# Substitutions in a minibinder against the FMN reductase NtaB

The target was NtaB, a bacterial enzyme that uses NADH to reduce FMN. The site combined its N-terminal helix, a central helix with the loop that follows it, and a stretch near the C-terminus.

Target sequence: MDEKAKKTALRMIPYGLYVLTSRSSEGAAAATVNWVTQASFEPPLVVVAVKTDSRIYGVLRSSGAFALNFLGKDQGEVAYAFFKPVESDERQIGGHEYDVGTTGSPILRAAPAFVECRVTDVVERGDHAVVVGEVVEAGVRREPEGRPDEAILWLKDLGPKIFYGG

Starting binder, 88 residues: NYSLEELIGMSDAQLMKAFIQAILAILEAAGDDGSLEELERNFQRLLQDFEDVLKERPGQSAKQKADVLQAMREFAQMNLEYAKLDRQ

Here is the predicted structure of the unmutated complex.
């Protein structure tokens, strides 16, 4: 296989940036992720690829639930906060205030929108597990201007050479 | 672009941003055909500098500092492996 062609073709996939959150009996976790897509209308399914050696993956597997917190175009600093493991308490995760969602998952107050999901399937074949979640709750705190998918923070907005697979 | 004093005073999020921006600047300066060995050395030098910053920062446990440093290592390794494809 032509490795340069593979690199180029895979870089043509566009990605937003999202903060994945979850909570189990052992605590809350969060991480910035970019390998996210909708995968069904009925039931409403999303897919997230999650590093199998991450704390967020362990928490997500234990709870069977998660939230995706969407980020506005000007919220790069929120994305940076969750490129690393974070601490949490009853009021904040990674220094950001949150509400407890219907699934128990933290919902960042800074996020203009979110979905909460129950995990339906997990496929462990590579360094990221493919997590399928059924959307069971959704909210919009701040309406996007124009197209919603243009109003969010994109990975490319952080720089022309950035590469991330979180 | 940041002094040591400025880096020590940053939040973990700000420090991670500064690290990511420095990695990207090294990649931009090297271009698609720069030496992989030199790129690796520059990444390792940068990681050592940020480890030294983390050691100087007050109010964090050894575990908290290690977690931030590990995230930096993972980001650097991800981008180094990606750069190998340009040099094959």
């Amino acid at each position: 296989m032509d490795e340069k062609a593979k690199k180029t073709a895979l870089r043509m996939i566009p990605y937003g940036l999202y903060v994945l959150t979850s909570r189990s009996s052992e605590g809350a976790a969060a991480a910035t992720v970019n390998w996210v897509t909708q995968a069904s209308f009925e039931p409403p399914l999303v897919v997230v690829a999650v590093k199998t050696d991450s704390r967020i993956y362990g928490v997500l597997r234990s709870s069977g639930a998660f939230a995706l917190n969407f980020l506005g175009k000007d919220q790069g600093e929120v994305a940076y906060a969750f490129f690393k493991p974070v601490e949490s308490d009853e009021r904040q995760i990674g220094g950001h205030e949150y509400d407890v969602g219907t699934t128990g998952s933290p919902i960042l107050r800074a996020a203009p929108a979110f979905v909460e999901c129950r995990v339906t399937d997990v496929v462990e074949r590579g360094d990221h597990a493919v997590v399928v979640g059924e959307v069971v709750e959704a909210g919009v705190r701040r309406e996007p201007e124009g197209r919603p998918d243009e109003a969010i923070l994109w990975l490319k907005d952080l720089g022309p050479k950035i590469f991330y697979g979180g | 672009n940041y002094s040591l004093e400025e880096l020590i005073g940053m939040s973990d999020a700000q420090l991670m941003k500064a690290f990511i921006q420095a990695i990207l600047a090294i990649l931009e300066a090297a271009g698609d055909d720069g030496s992989l060995e030199e790129l690796e050395r520059n990444f390792q030098r940068l990681l050592q500098d940020f480890e030294d910053v983390l050691k100087e920062r007050p109010g964090q446990s050894a575990k908290q500092k290690a977690d931030v440093l590990q995230a930096m290592r993972e980001f650097a390794q991800m981008n180094l492996e990606y750069a190998k494809l340009d040099r094959q």

All structures, and all judgments of whether a substitution strengthened, weakened or preserved binding, came from computation rather than measurement.

The binder met the target with its second and fourth helices. Helix 2 ran from the region around target Tyr80 toward Lys161 and Ile162, while helix 4 stretched from target Pro85, past Phe163 and Tyr164, to Lys7. Each round made one substitution in the baseline, the best design up to that point, and only an improvement was carried forward.

## Round 1: p.Leu24Asp

Binder Leu24, on helix 2, rested against target Ile162. With p.Leu24Asp adopted, the target was predicted to be held more tightly. The aspartate kept that contact, reached target Gly159 and Pro160, and hydrogen-bonded to the backbone of Lys161. This loop probably offered exposed backbone that a leucine side chain could not satisfy. The variant became the baseline.

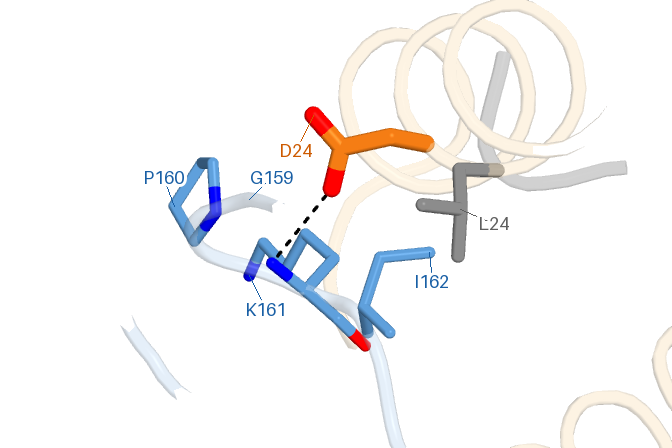
The p.Leu24Asp site, with the old side chain in gray, the new one in orange, and target Gly159, Pro160, Lys161 and Ile162 in blue. Only one of the repeated predictions is pictured each time, with dashes for its possible hydrogen bonds; the text goes by what most predictions agree on, which may be fewer bonds.

## Round 2: p.Glu74Phe

On helix 4, binder Glu74 formed a salt bridge with target Lys51. The binder bearing p.Glu74Phe performed about like the baseline in the predictions. The ring lay against target Lys84 and Pro85, but the Lys51 bridge was gone, as was one between binder Asp12 and target Lys84. New packing may have roughly paid for the lost charge pairs. Glu74 stayed.

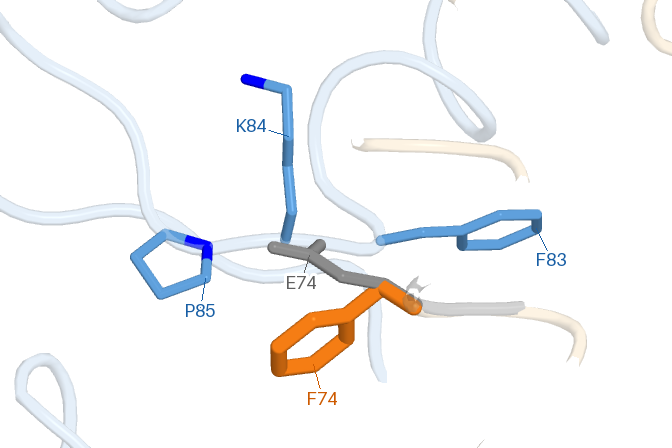
The p.Glu74Phe site with target Phe83, Lys84 and Pro85, the old binder superimposed on the new pose.

## Round 3: p.Ala13Leu

The methyl group of binder Ala13, on helix 2, sat against target Tyr80 and Ala81. Here p.Ala13Leu made predicted binding far weaker. The binder could not be placed reliably, so there were no new contacts to interpret. Plausibly the binder and target helices approached too closely to admit a leucine.

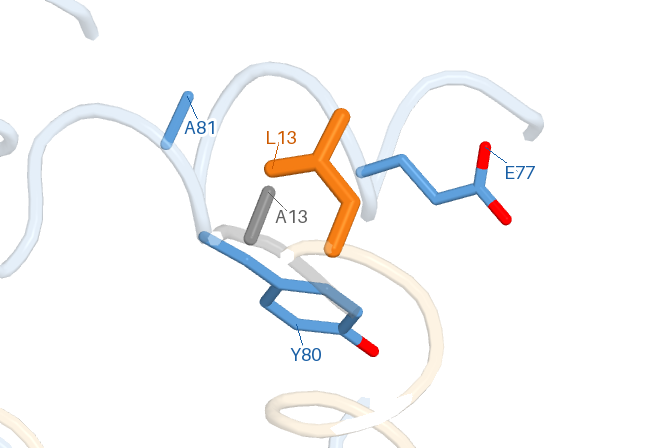
The p.Ala13Leu site beside target Glu77, Tyr80 and Ala81.

## Round 4: p.Ala71Leu

Binder Ala71, on helix 4, touched target Lys84. The p.Ala71Leu variant was expected to bind about as well as the baseline. Leucine reached target Phe83 as well as Lys84, while binder Asp67 lost target Pro85 and binder Met78 lost target Gly165. There seemed to be room for the larger side chain but no net benefit, and alanine remained.

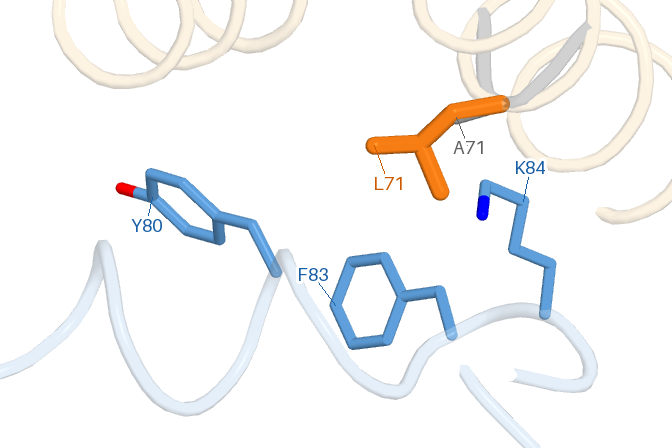
The p.Ala71Leu site with target Tyr80, Phe83 and Lys84, the old binder overlaid on the new pose.

## Round 5: p.Glu28Lys

Binder Glu28, on helix 2, only grazed target Pro160 and Lys161. With p.Glu28Lys in place, the modelled hold on the target was about equally tight. The lysine leaned on Pro160, and elsewhere binder Asp86 lost its salt bridge to target Lys7. Tolerance of a charge reversal suggested that position 28 contributed little, and the glutamate was retained.

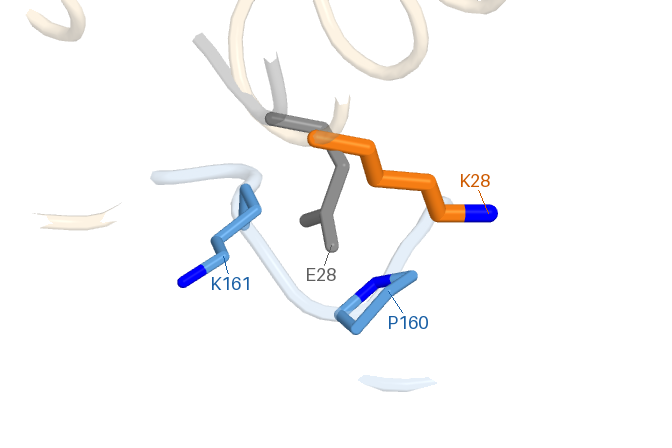
The p.Glu28Lys site next to target Pro160 and Lys161.

## Round 6: p.Phe75Tyr

Binder Phe75, on helix 4, nestled among target Phe83, Ile162 and Tyr164. The binder carrying p.Phe75Tyr fell short of the baseline in predicted binding. Tyrosine exchanged that packing for a hydrogen bond to the backbone of target Phe163, and binder Met16 lost target Phe83. Binder Asp24 also slipped from target Gly159 and Pro160 toward Lys161. Accommodating the hydroxyl probably drew the ring out of a hydrophobic seat worth more than the new bond.

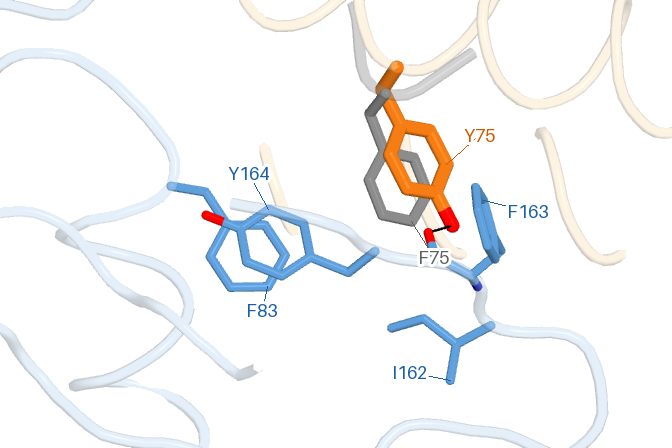
The p.Phe75Tyr site among target Phe83, Ile162, Phe163 and Tyr164.

## Round 7: p.Val68Ser

Binder Val68, on helix 4, lay against target Lys84. The substitution p.Val68Ser made computed binding stronger. Serine touched the same lysine and nothing else changed, so the contacts did not explain the gain. A small, neutral, polar group may simply have sat more comfortably there than a branched hydrophobic one. Ser68 joined Asp24 in the baseline.

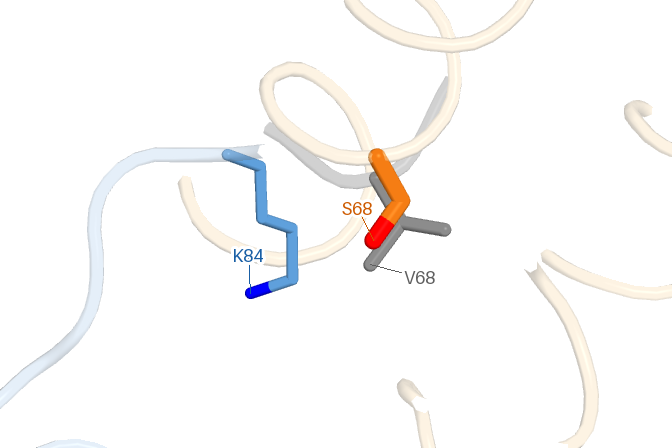
The p.Val68Ser site alongside target Lys84.

## Round 8: p.Leu85Arg

Near the end of helix 4, binder Leu85 packed against Glu3 and Lys7 of the target's N-terminal helix. The p.Leu85Arg variant was predicted to bind less tightly than the baseline. Arginine merely brushed target Lys4 and Lys7. It likely gave up useful nonpolar packing while bringing a positive charge to an already lysine-rich surface.

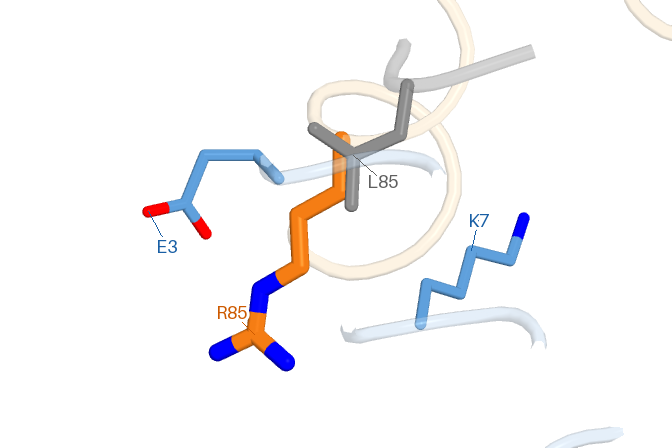
The p.Leu85Arg site facing target Glu3 and Lys7.

## Round 9: p.Asp24His

Binder Asp24 contacted target Gly159, Pro160 and Ile162 and hydrogen-bonded to the Lys161 backbone. Were p.Asp24His adopted, the predictions indicated, the target would be held about as tightly. Histidine preserved all of those interactions and added packing against Lys161. The backbone hydrogen bond therefore seemed to matter more than the negative charge. Aspartate stayed in the baseline.

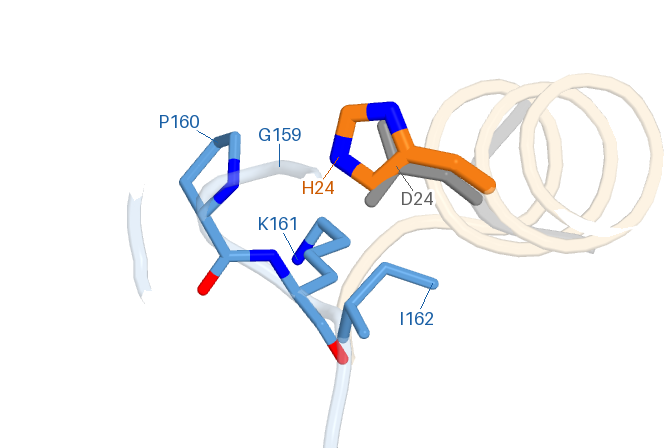
The p.Asp24His site with target Gly159, Pro160, Lys161 and Ile162.

## Round 10: p.Ser68Asp

Binder Ser68 had target Lys84 as its partner. In the calculations, the binder bearing p.Ser68Asp underperformed the baseline. This was despite a new salt bridge to Lys84, and the only contact lost was between binder Ala13 and target Tyr80. Since binder Asp12 already paired with that lysine, another carboxylate may have gained too little to repay the cost of shedding its water.

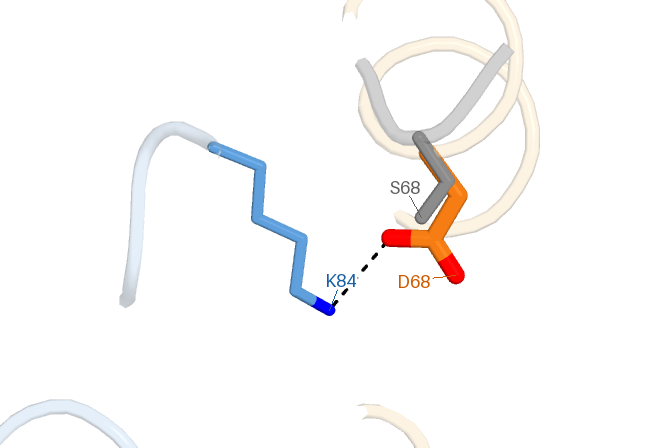
The p.Ser68Asp site beside target Lys84.

## Round 11: p.Glu28Asp

In this baseline, binder Glu28 rested on target Pro160. Shortening it through p.Glu28Asp left predicted binding essentially no different. The aspartate touched target Lys161 instead, while binder Asp32 lost its salt bridge to that lysine. Position 28 again looked like a permissive edge of the interface, and the substitution was not kept.

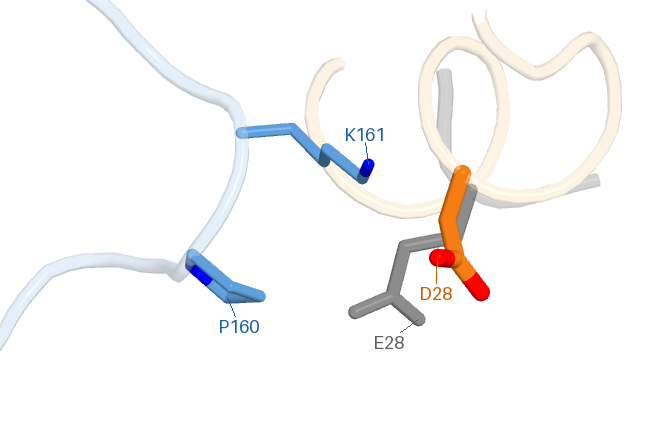
The p.Glu28Asp site near target Pro160 and Lys161.

## Round 12: p.Asp12Val

Early in helix 2, binder Asp12 lay against target Lys84 and formed a salt bridge with it. The p.Asp12Val variant was expected to bind more weakly than the baseline. Valine still touched the lysine but could not pair with its charge. Binder Met16 also lost target Tyr80 and Phe83, and binder Phe75 lost target Phe83, so both the missing bridge and looser packing may have contributed.

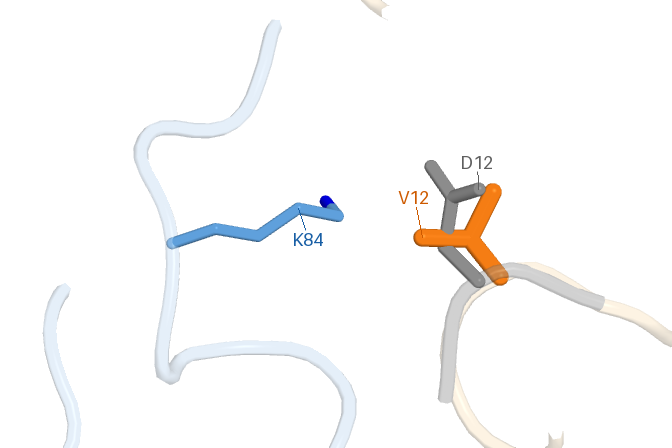
The p.Asp12Val site with target Lys84.

## Round 13: p.Ile23Tyr

Binder Ile23, on helix 2, made only glancing contact with target Ile162. With p.Ile23Tyr, the modelled grip on the target weakened. Tyrosine found no consistent partner, binder Asp24 lost target Gly159 and Ile162, and binder Phe75 lost target Phe83. Although binder Glu74 gained a salt bridge to target Lys51, the bulky ring seemed to unsettle its neighbours without contributing anything itself.

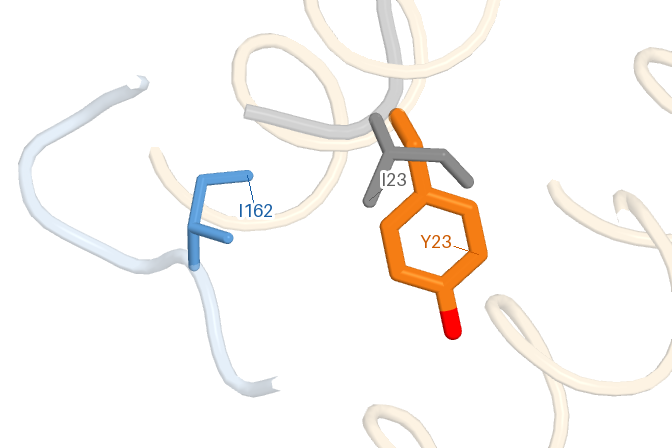
The p.Ile23Tyr site near target Ile162.

## Round 14: p.Ala13Met

Binder Ala13 was now tucked against target Glu77, Tyr80 and Ala81. The binder with p.Ala13Met fell far below the baseline in predicted binding. Methionine kept Ala81 and reached target His96, but left Glu77 and Tyr80. As a flexible side chain had fared poorly just as branched leucine had, size was the likely problem.

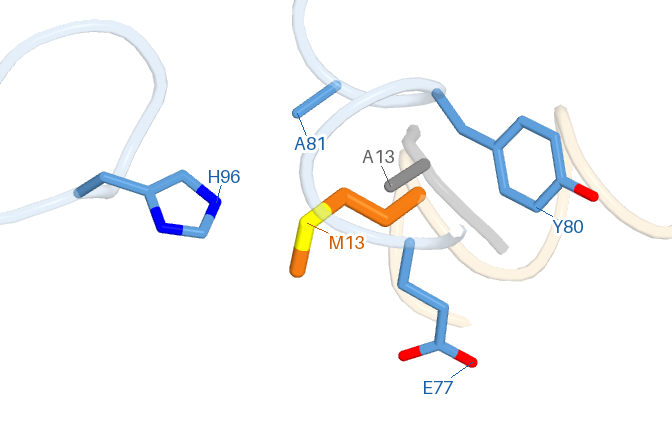
The p.Ala13Met site with target Glu77, Tyr80, Ala81 and His96.

## Round 15: p.Asp24Glu

Binder Asp24 still lay along target Gly159, Pro160 and Ile162, hydrogen-bonded to the Lys161 backbone. Lengthening it through p.Asp24Glu made no clear difference to computed binding. Glutamate kept those interactions, packed against Lys161, and also hydrogen-bonded to the Ile162 backbone. The loop apparently accepted polar partners of several shapes, with no evident reward for the extra bond. Asp24 was retained.

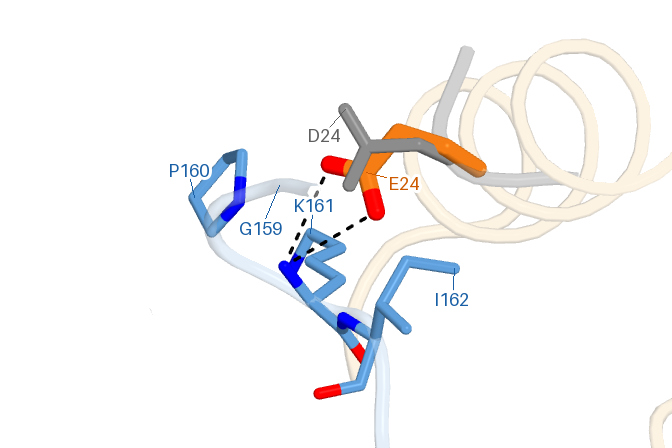
The p.Asp24Glu site along target Gly159, Pro160, Lys161 and Ile162.

## Round 16: p.Asp12Ala

Binder Asp12 offered target Lys84 both packing and an opposite charge. The p.Asp12Ala variant was predicted to hold the target less tightly than the baseline. Alanine scarcely reached the lysine, and this time no contacts were lost elsewhere. Together with the valine result, this pointed to the lost salt bridge as the probable shared cause.

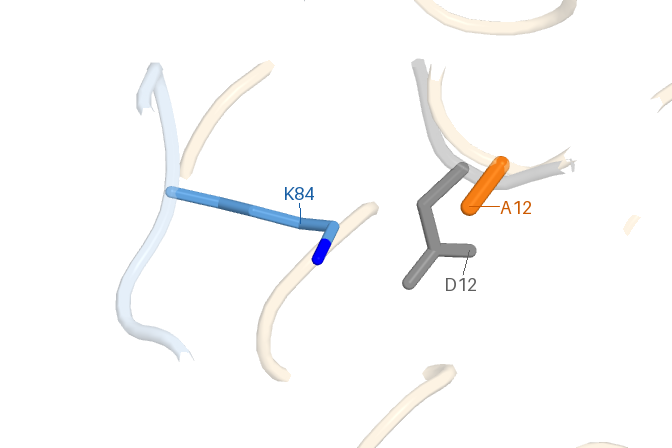
The p.Asp12Ala site next to target Lys84.

## Round 17: p.Asp67Met

Binder Asp67, on helix 4, leaned against target Pro85. Were p.Asp67Met adopted, the target was expected to be held more weakly. Methionine touched the same proline, so the contacts left the result unexplained. One possibility was that this position was exposed enough to favor a charged side chain over a long hydrophobic one.

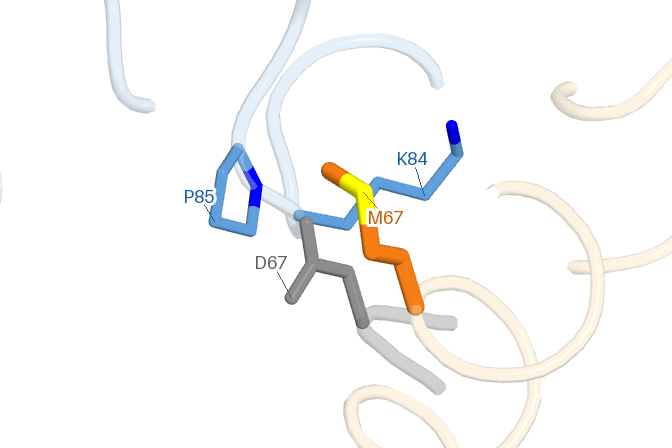
The p.Asp67Met site beside target Lys84 and Pro85.

## Round 18: p.Ile20Trp

In the middle of helix 2, binder Ile20 contacted target Tyr80 and Phe83. The binder bearing p.Ile20Trp outperformed the baseline by a wide margin in the predictions. Tryptophan kept both partners and extended to target Leu155, Leu158, Ile162 and Tyr164. The indole probably filled a hydrophobic hollow between the central and C-terminal parts of the site that isoleucine had only partly occupied. That apparently outweighed the loss of target Phe83 by binder Met16 and Phe75, and of the salt bridge from binder Asp32 to target Lys161. Trp20 entered the baseline.

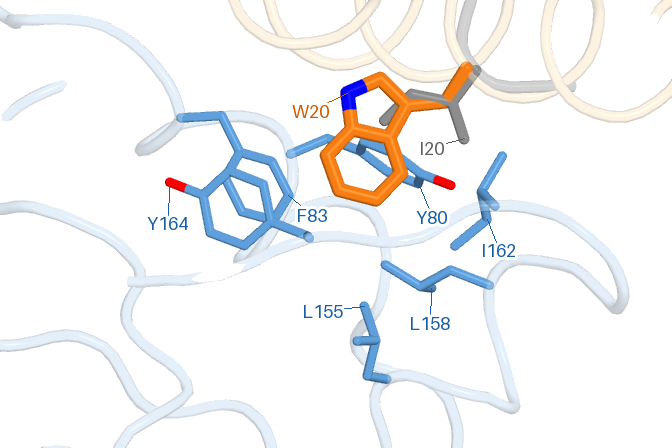
The p.Ile20Trp site among target Tyr80, Phe83, Leu155, Leu158, Ile162 and Tyr164.

## The final design: p.Ile20Trp + p.Leu24Asp + p.Val68Ser

The best design overall carried p.Ile20Trp + p.Leu24Asp + p.Val68Ser. Its predicted binding was far better than that of the starting binder, and its interface was modelled with confidence.

Final sequence: NYSLEELIGMSDAQLMKAFWQAIDAILEAAGDDGSLEELERNFQRLLQDFEDVLKERPGQSAKQKADSLQAMREFAQMNLEYAKLDRQ

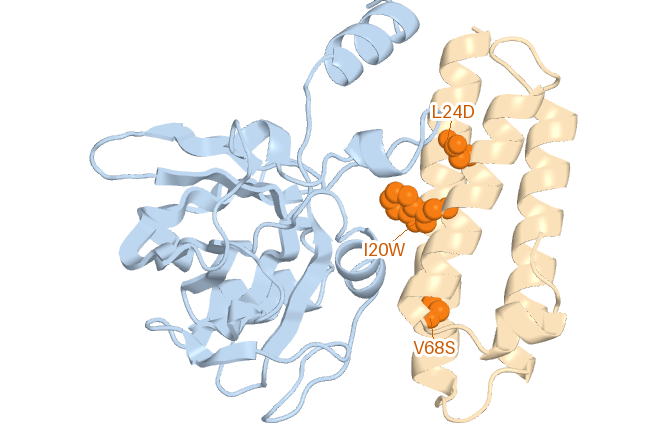
The whole final complex, with the target in pale blue, the binder in pale orange, and the side chains from p.Ile20Trp + p.Leu24Asp + p.Val68Ser as orange spheres.

## What the predictions favored against NtaB

Above all, the predictions favored a large aromatic side chain at binder position 20, spanning target Tyr80 and Phe83 and the hydrophobic residues from Leu155 to Tyr164. Beside it, binder position 75 did better with phenylalanine than tyrosine. Position 24 called for a side chain able to hydrogen-bond to the backbone of target Lys161, with aspartate, glutamate and histidine serving about equally.

Around target Lys84, the preferred binder residues were aspartate at 12 and a small, neutral serine at 68. Binder position 13 needed to stay small against the target's central helix, while Asp67 and Leu85 each did better than the one alternative tried. Binder Met78, Asn79, Tyr82 and Asp86 completed the interface toward target Phe163, Tyr164, Arg11 and Lys7, although their importance went untested. Binder positions 28, 71 and 74 tolerated the substitutions tried without benefiting.

The predictions argued most strongly against bulk at binder position 13. They also disfavored tyrosine at 23 or 75, arginine at 85, removing the acid at 12 or 67, and adding one at 68, even though it formed a salt bridge.